Side-chain changes in a nanobody designed against a Natrialbaceae stress response protein

Target sequence: MPVVAAVDQSDRAVTVVTQAAELADRYDVKLHVVHVGDPTIDFTDVSADALRSQHEEAVPEIVENVQQAASEVATSTANQVDDLEEYEAVGLIGEPSEVIRAYASEHDADYIVVSGRKRRALGQALFGSVSQSLLLNADCPVVSVPHDATDS

Starting nanobody sequence: EVQLVESGGGLVQPGRSLTLSCAASGFSIILALMTWYRQAPGKQRELVAFIIAGVTNYADSVKGRFTISRDNAKNSIYLQMNSLRPEDTALYYCAAVNFILGPGVPPPDYWGQGTQVTVSS

The predicted pose of the binder on its target:
Amino acid sequence: MPVVAAVDQSDRAVTVVTQAAELADRYDVKLHVVHVGDPTIDFTDVSADALRSQHEEAVPEIVENVQQAASEVATSTANQVDDLEEYEAVGLIGEPSEVIRAYASEHDADYIVVSGRKRRALGQALFGSVSQSLLLNADCPVVSVPHDATDS
Amino acid sequence: EVQLVESGGGLVQPGRSLTLSCAASGFSIILALMTWYRQAPGKQRELVAFIIAGVTNYADSVKGRFTISRDNAKNSIYLQMNSLRPEDTALYYCAAVNFILGPGVPPPDYWGQGTQVTVSS
């Protein structure tokens, strides 16, 4: 029953993994670091030629490459976290909030950890569309990790 | 337990239409590459169509005649087969592959039992 860290390629991603790792350690559960690849870049040019494999186990090579690239983003992010000993790096394909929710549900996740941004005007937090969708729609508790927008 | 159950096969005349269904249980089709394959007697299994992340693609032999779709609420995929020909006669399989990625051993491919489509006068 893992903690799921939902990471993008922003500066906030390392902080998300750091906090998710702390939470997973406190509950003595596995950490899954999850990144969703962008299928529209890689699949708009997929042709029937890419699927003319001669083998019965023909998983389209382009699908495997996109998922592998996404898992490498997760691995690269986790490698920036000091003392992180054990985690699963996971690459998914699809609409990010949809597939992260499905992944968490499939694995009976205890928590999803996402980034949030503090916006001091009016005291409201600012969330990206993926984080907002997860906060509103996930079937398990969602932990938002605040990150000040310090870049000018 | 993972199951894929095909239905909708049958005997049809050339030029007619048929819709195949594949109901998935034990996993979410959102997380998988969902495919239709077919195998005619004495031939190798061939890819017919796939759907992943809203992207669809088709073998050249069926392009323009067949349509793959999915219904996330029913956790099911479909194959609409129009303008059927005797060459489309085959056992049609639903399959799900690579629905979980991470370091380590990937999950196995899952296959249904198949549903027979016979196109004959």
């Amino acid at each position: 029953m893992p903690v799921v860290a939902a990471v993008d390629q922003s500066d906030r991603a390392v902080t998300v993994v750091t906090q998710a790792a702390e939470l997973a350690d406190r509950y003595d559960v596995k950490l899954h670091v999850v990144h969703v690849g962008d299928p529209t870049i890689d699949f708009t040019d997929v042709s029937a030629d890419a699927l003319r494999s001669q083998h019965e186990e023909a998983v389209p090579e382009i699908v495997e490459n996109v998922q592998q690239a996404a898992s490498e983003v997760a691995t690269s992010t986790a490698n920036q976290v000091d003392d992180l000993e054990e985690y699963e790096a996971v690459g998914l394909i699809g609409e990010p909030s949809e597939v992260i929710r499905a992944y968490a549900s499939e694995h009976d996740a205890d928590y999803i950890v996402v980034s949030g941004r503090k916006r001091r005007a009016l005291g409201q937090a600012l969330f990206g569309s993926v984080s907002q969708s997860l906060l509103l729609n996930a079937d398990c508790p969602v932990v938002s990790v605040p990150h000040d927008a310090t870049d000018s | 337990e993972v199951q894929l159950v095909e239905s909708g096969g049958g005997l049809v005349q050339p030029g007619r239409s048929l819709t195949l269904s594949c109901a998935a249980s034990g996993f979410s089709i959102i997380l998988a590459l969902m495919t239709w394959y077919r195998q005619a007697p004495g031939k190798q299994r061939e890819l017919v169509a796939f759907i992943i992340a809203g992207v669809t693609n088709y073998a050249d032999s069926v392009k323009g005649r067949f349509t793959i779709s999915r219904d996330n609420a029913k956790n099911s995929i479909y194959l609409q087969m129009n303008s059927l020909r005797p060459e489309d006669t085959a056992l049609y399989y639903c399959a799900a592959v690579n629905f979980i990625l991470g370091p380590g051993v990937p999950p196995p491919d899952y296959w249904g039992q198949g549903t027979q489509v016979t196109v004959s006068s």

The site on this stress response protein spans helices and adjoining strands. It offers nonpolar side chains, including target Phe43, Leu51, Val59, Val63, Leu92, Ile93 and Val99, among several glutamates. The starting nanobody meets it with all three binding loops, CDR1, CDR2 and CDR3. Numbering runs sequentially along each chain, not by an antibody scheme, and residues belong to the nanobody unless assigned to the target.

Nothing was tested in the laboratory; all structures and effects on binding are computed predictions. Each trial is made on the best design so far and compared with it, and changes are carried forward only where stated.

Trial 1 makes Phe50Tyr in CDR2, and the modelled interface is about as good as before. Phenylalanine rests against target Leu51, whereas tyrosine lies against target Phe43 in a shifted pose. Phe99 gains target Ile93 while two nonpolar contacts elsewhere lapse, so the added hydroxyl seems to rearrange the packing without net benefit.

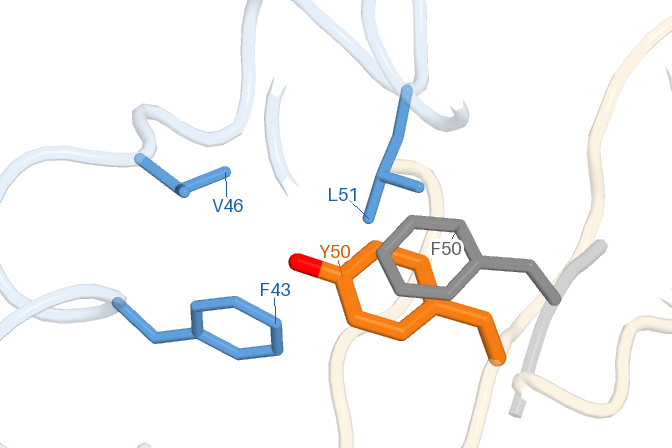
Phe50Tyr with target Phe43, Val46 and Leu51, showing the old side chain in gray, the new one in orange and target residues in blue. In every panel, a dashed line is a polar contact in that particular model; a bond that most other predictions lack is treated as absent in the text.

Trial 2, Asn57Glu/Asn98Leu, leaves the quality of the modelled interface essentially unchanged, although the pose differs. Position 57 in CDR2 lies against target Leu51 with either side chain. In CDR3, Asn98 has no consistent partner and leucine only grazes target Ile93 and Gly94, probably burying little of its nonpolar surface.

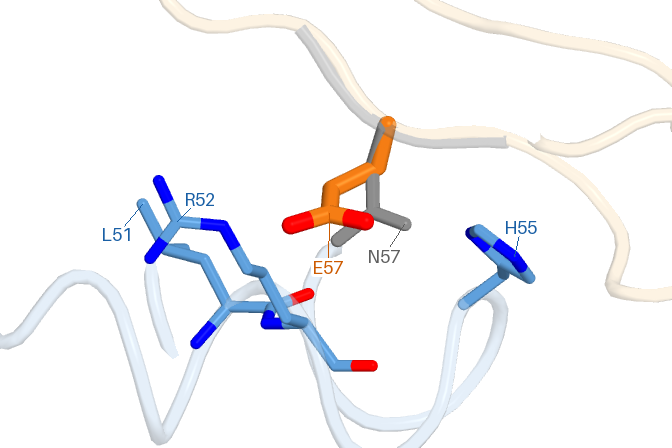
Asn57Glu with target Leu51, Arg52 and His55, the old binder superimposed on the new pose.

Trial 3 introduces Asp109Gln in CDR3. The modelled interface improves greatly, and the change is kept. Aspartate has no stable contact, but glutamine hydrogen-bonds to the backbone of target Glu56 and sits against target Pro60. As the pose shifts, framework Arg45 forms a salt bridge with target Glu56 and Val97 reaches target Val63. Removing a negative charge plausibly lets this side of the nanobody approach an acidic helix.

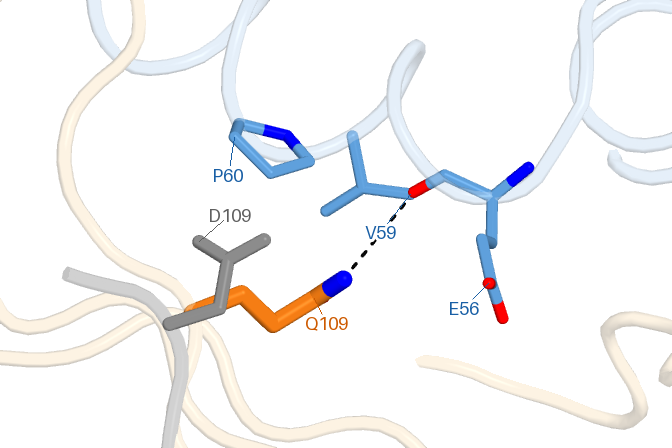
Asp109Gln with target Glu56, Val59 and Pro60, the old binder superimposed on the new pose.

With Ala53Gly/Gly104Lys in trial 4, the modelled interface improves, and both changes are carried forward. In CDR2, alanine's contact with target Gly94 gives way to glancing contacts with target Pro39, Gly94 and Glu95. In CDR3, Gly104 brushes target Glu64 and Gln68, while lysine finds no lasting partner in this model. Elsewhere Leu31 gains target Leu92 and two contacts are lost. These contacts do not readily explain the gain, and neither change can be credited alone.

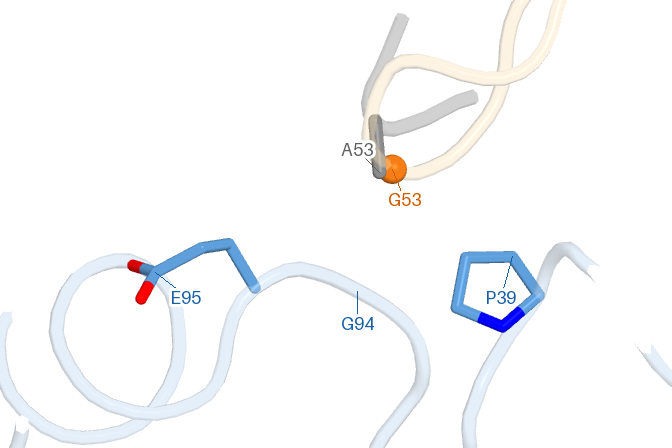
Ala53Gly with target Pro39, Gly94 and Glu95.

Trial 5 combines Val55Glu/Tyr58Gln in CDR2, and the modelled interface deteriorates sharply. Valine covers target Pro39, Thr40 and Phe43; glutamate keeps the first two but loses the aromatic ring. Position 58 only skims target Arg52 in either form. Placing a carboxylate on a largely nonpolar patch is a likely cost, though losing the tyrosine may also matter.

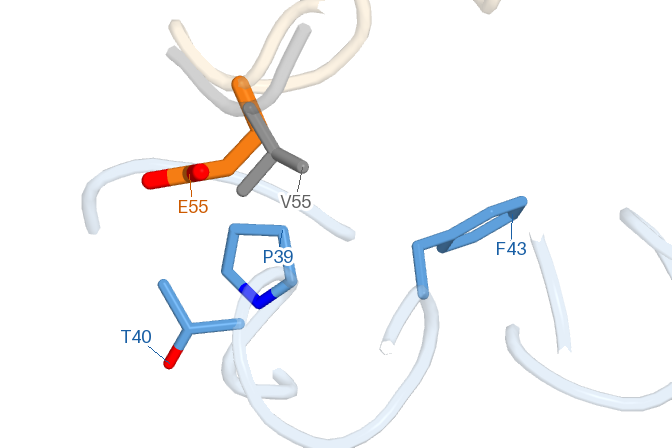
Val55Glu with target Pro39, Thr40 and Phe43.

In trial 6, Phe99Leu in CDR3, the modelled interface deteriorates. Leucine retains target Val63, Gln67 and Ile93, and its backbone still hydrogen-bonds to that glutamine, but it no longer reaches target Leu92. Val97, Pro107 and Gln109 also lose contacts, while Leu33 and Tyr37 gain some. The larger, flat ring appears better able to span the target's helix and strand.

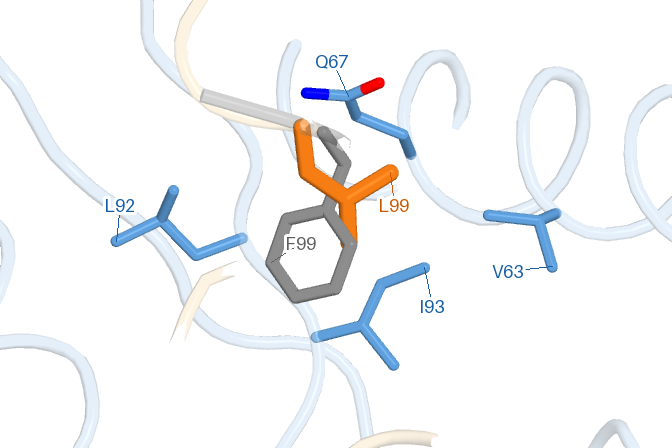
Phe99Leu with target Val63, Gln67, Leu92 and Ile93.

Trial 7 makes Ile100Gly in CDR3. The modelled interface improves markedly, and this becomes the best design so far. Isoleucine leans on target Glu106 and His107, whereas glycine hydrogen-bonds to that histidine through its own backbone. Leu31 gains target Tyr103 and Glu106, and Leu33 gains target Val59, although three other CDR3 contacts disappear. Removing a branched side chain may give the backbone the room and flexibility to settle against the helix.

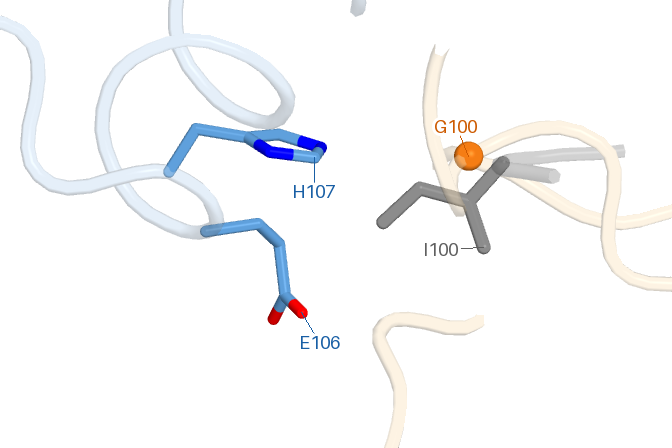
Ile100Gly with target Glu106 and His107.

Trial 8 pairs Val55Thr/Pro103Met, and the modelled interface deteriorates. Threonine, shaped like valine but more polar, loses target Phe43 and scarcely reaches target Pro39 and Thr40. In CDR3, proline lies on target Glu88 and Val90, while methionine turns to target Gln67, Gln68 and Ser71, its backbone hydrogen-bonding to target Glu88. Ser28 and Leu31 both lose target Glu106. Either change could be responsible.

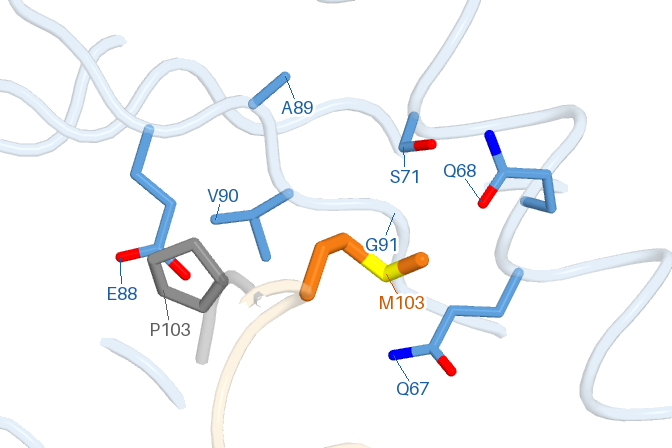
Pro103Met with target Gln67, Gln68, Ser71 and Glu88 through Gly91.

After Gly102Val in trial 9, the modelled interface holds about level. This CDR3 glycine lightly touches target Tyr103 and His107, and valine instead meets target Glu88. There seems to be room for a side chain, but a nonpolar group may gain little beside a glutamate.

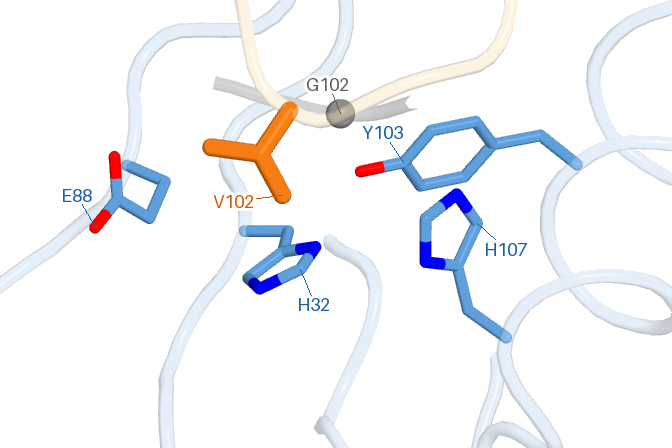
Gly102Val with target His32, Glu88, Tyr103 and His107.

Trial 10 introduces Leu31Tyr/Pro103His, and the modelled interface deteriorates greatly. Leu31 in CDR1 nestles among target Leu92, Val99, Ala102, Tyr103 and Glu106. Tyrosine hydrogen-bonds to the backbone of target Tyr103 but keeps close packing only with target Leu92. Histidine loses the proline's strand contacts, and the pose shifts. The tyrosine may be too bulky for the leucine's place, though its effect cannot be separated from that of losing the proline.

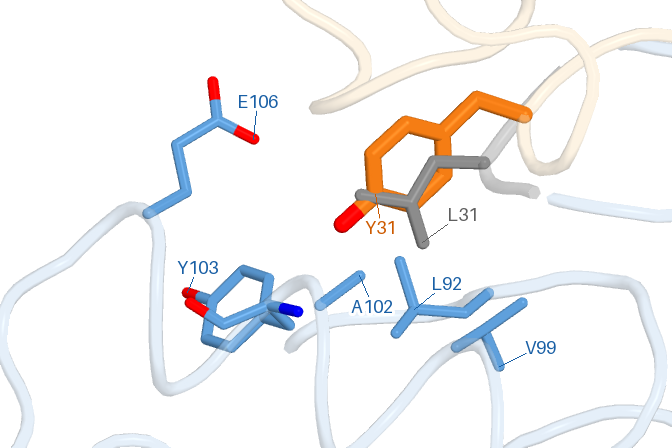
Leu31Tyr with target Leu92, Val99, Ala102, Tyr103 and Glu106.

With Phe27Met in CDR1, trial 11, the modelled interface deteriorates severely. Phenylalanine only grazes target Glu106 and methionine has no regular partner, so direct contacts do not account for an effect this large. Ser28 and Leu31 both lose target Glu106, which suggests that the ring helps hold CDR1 in shape.

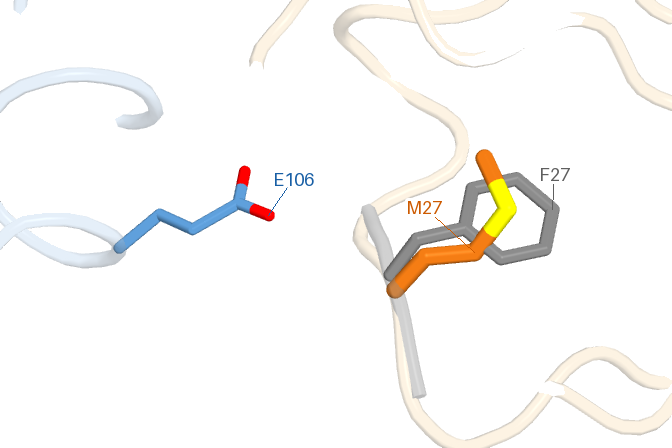
Phe27Met with target Glu106.

Trial 12, Val105Gly in CDR3, makes no appreciable difference to the modelled interface. Valine does not consistently reach the target, and glycine just brushes target Glu64. Contacts elsewhere are both gained and lost, and this side chain appears dispensable.

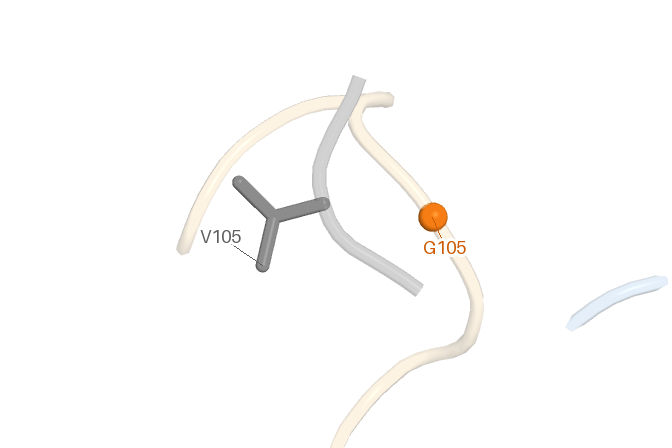
Val105Gly, the old binder superimposed on the new pose, with no target residue near enough to draw.

Trial 13 combines Leu31Val/Gly100Glu, and the modelled interface deteriorates steeply. Of the leucine's partners, the shorter valine keeps only target Val99. Glutamate loses the glycine's backbone hydrogen bond to target His107 and brings its negative charge up against target Glu106. Lost packing and charge repulsion are both plausible causes.

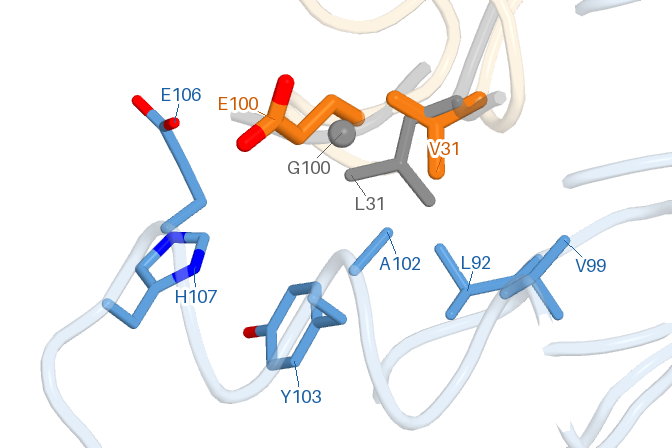
Leu31Val/Gly100Glu with target Leu92, Val99, Ala102, Tyr103, Glu106 and His107.

In trial 14, Gln109Ile, the modelled interface stays comparable. By now the glutamine makes only slight contact with target Pro60. Isoleucine sits more firmly on it, but Leu33 and Phe50 lose some packing. Since a nonpolar residue serves about equally well, the earlier gain here may owe more to removing aspartate than to glutamine's hydrogen bond.

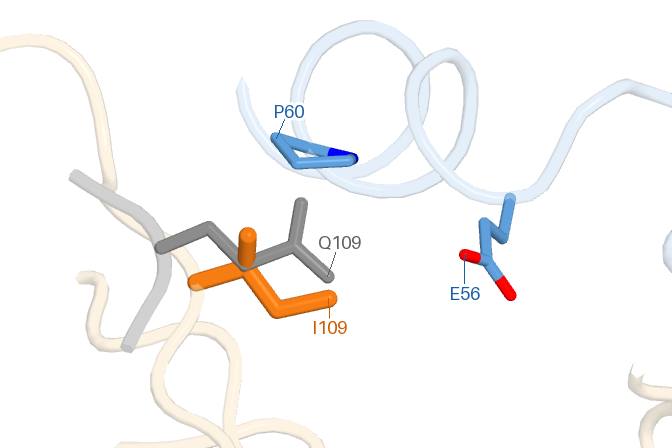
Gln109Ile with target Glu56 and Pro60.

Trial 15 makes Ile52Tyr/Pro103Phe, and the modelled interface deteriorates by a wide margin. In CDR2, tyrosine keeps the isoleucine's contacts with target Phe43 and Ile93, adding target Val63 and a hydrogen bond to target Gln67. Phenylalanine retains target Glu88 but loses target Val90, and Asn57 loses its hydrogen bond to the backbone of target Thr44. Crowding at position 52 or loss of the proline's rigidity could outweigh the added contacts; the trial does not distinguish them.

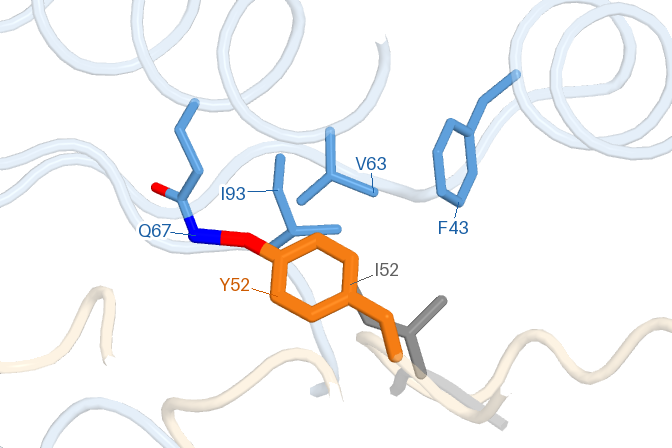
Ile52Tyr with target Phe43, Val63, Gln67 and Ile93.

Trial 16, Gly102Ala, leaves the modelled interface on a par with the best design so far. Where glycine makes only light contact, alanine rests on target Val90 and Tyr103. Neighbouring Pro103 loses target Val90, so one contact seems largely to replace another.

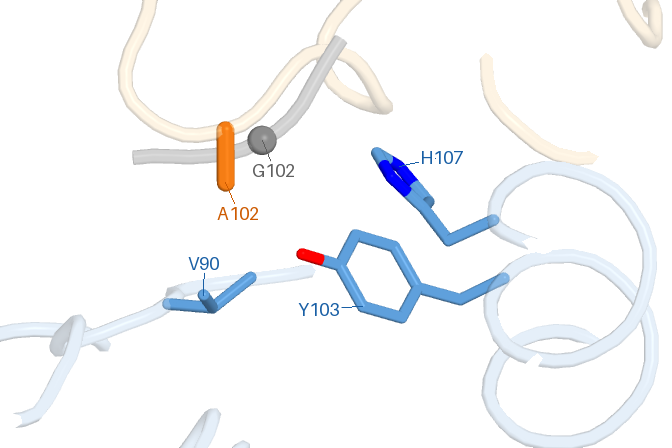
Gly102Ala with target Val90, Tyr103 and His107.

Trial 17 makes Asn57Glu alone, and the modelled interface fares about the same. Asparagine hydrogen-bonds to the backbone of target Phe43 and Thr44, whereas glutamate lies against target Ala48. Those bonds appear replaceable, perhaps because water can satisfy the same groups or because packing adjusts elsewhere.

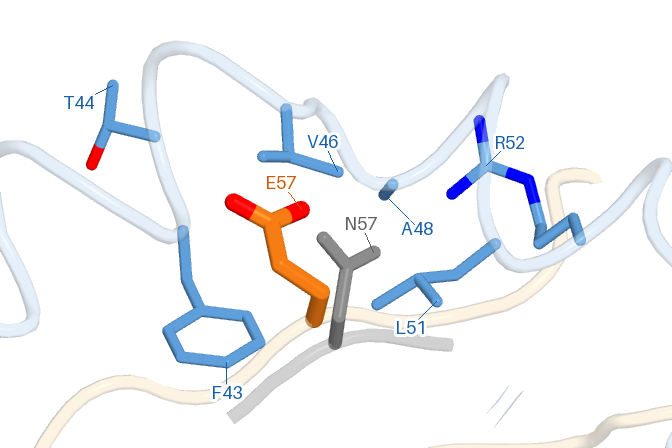
Asn57Glu with target Phe43, Thr44, Val46, Ala48, Leu51 and Arg52.

With Leu33Ile in CDR1, trial 18, the modelled interface is neither clearly better nor worse. Both isomers contact target Val59 and Val63, and isoleucine adds target Phe43. Phe50 meanwhile loses target Val46 and Val59, which suggests that packing is mostly redistributed.

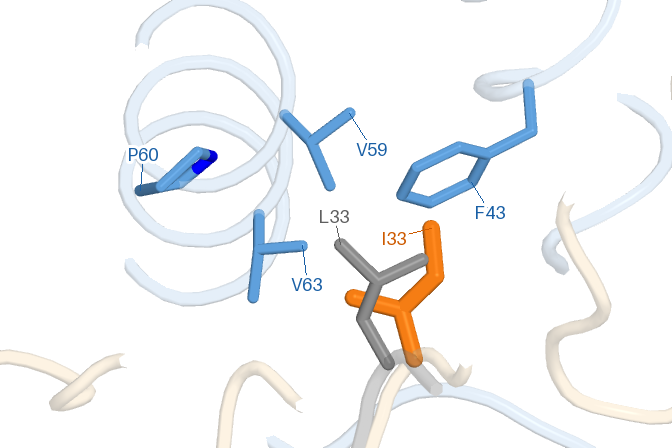
Leu33Ile with target Phe43, Val59, Pro60 and Val63.

The best design overall is that of trial 7, carrying Ala53Gly/Ile100Gly/Gly104Lys/Asp109Gln. Its modelled interface is greatly improved over the start and is predicted with confidence.

Final nanobody sequence: EVQLVESGGGLVQPGRSLTLSCAASGFSIILALMTWYRQAPGKQRELVAFIIGGVTNYADSVKGRFTISRDNAKNSIYLQMNSLRPEDTALYYCAAVNFGLGPKVPPPQYWGQGTQVTVSS

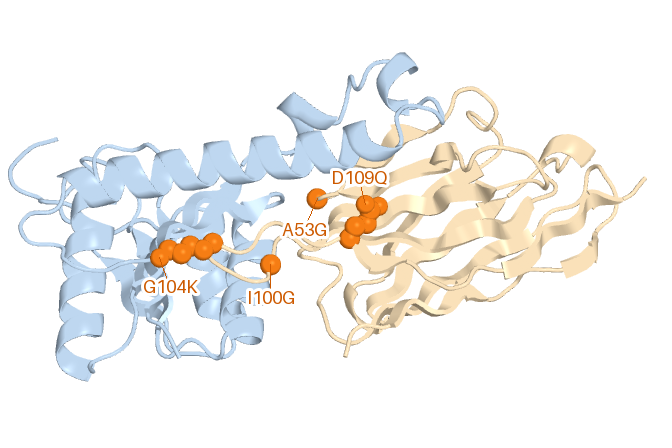
The final complex, with the target in pale blue, the nanobody in pale orange and side chains that differ from the start as orange spheres.

Against this target, the predictions favor a closely fitted nonpolar core. Leucine at 31 fills the patch around target Leu92, Val99, Ala102 and Tyr103, with Ile30 alongside. Phenylalanine at 99 spans target Val63, Leu92 and Ile93 and is preferred to leucine. Phe50, Ile52 and Val55 gather around target Phe43, and either leucine or isoleucine at 33 covers target Val59 and Val63. Loop shape also seems to count: the models favor glycine at 100, with its backbone bonded to target His107, and phenylalanine at 27, despite its slight contact.

Around that core, the predictions favor an uncharged residue at 109, and the best design answers the target's glutamates with basic side chains. Arg45, Arg70 and Lys104 form salt bridges with target Glu56, Glu98 and Glu88 respectively, although no trial isolates their value. Positions 57, 102 and 105 tolerate the substitutions tried without predicted gain. The models argue against aspartate at 109 and, less certainly because these changes came in pairs, against glutamate at 100, polar or acidic residues at 55, a larger or smaller residue at 31, tyrosine at 52 and replacing Pro103.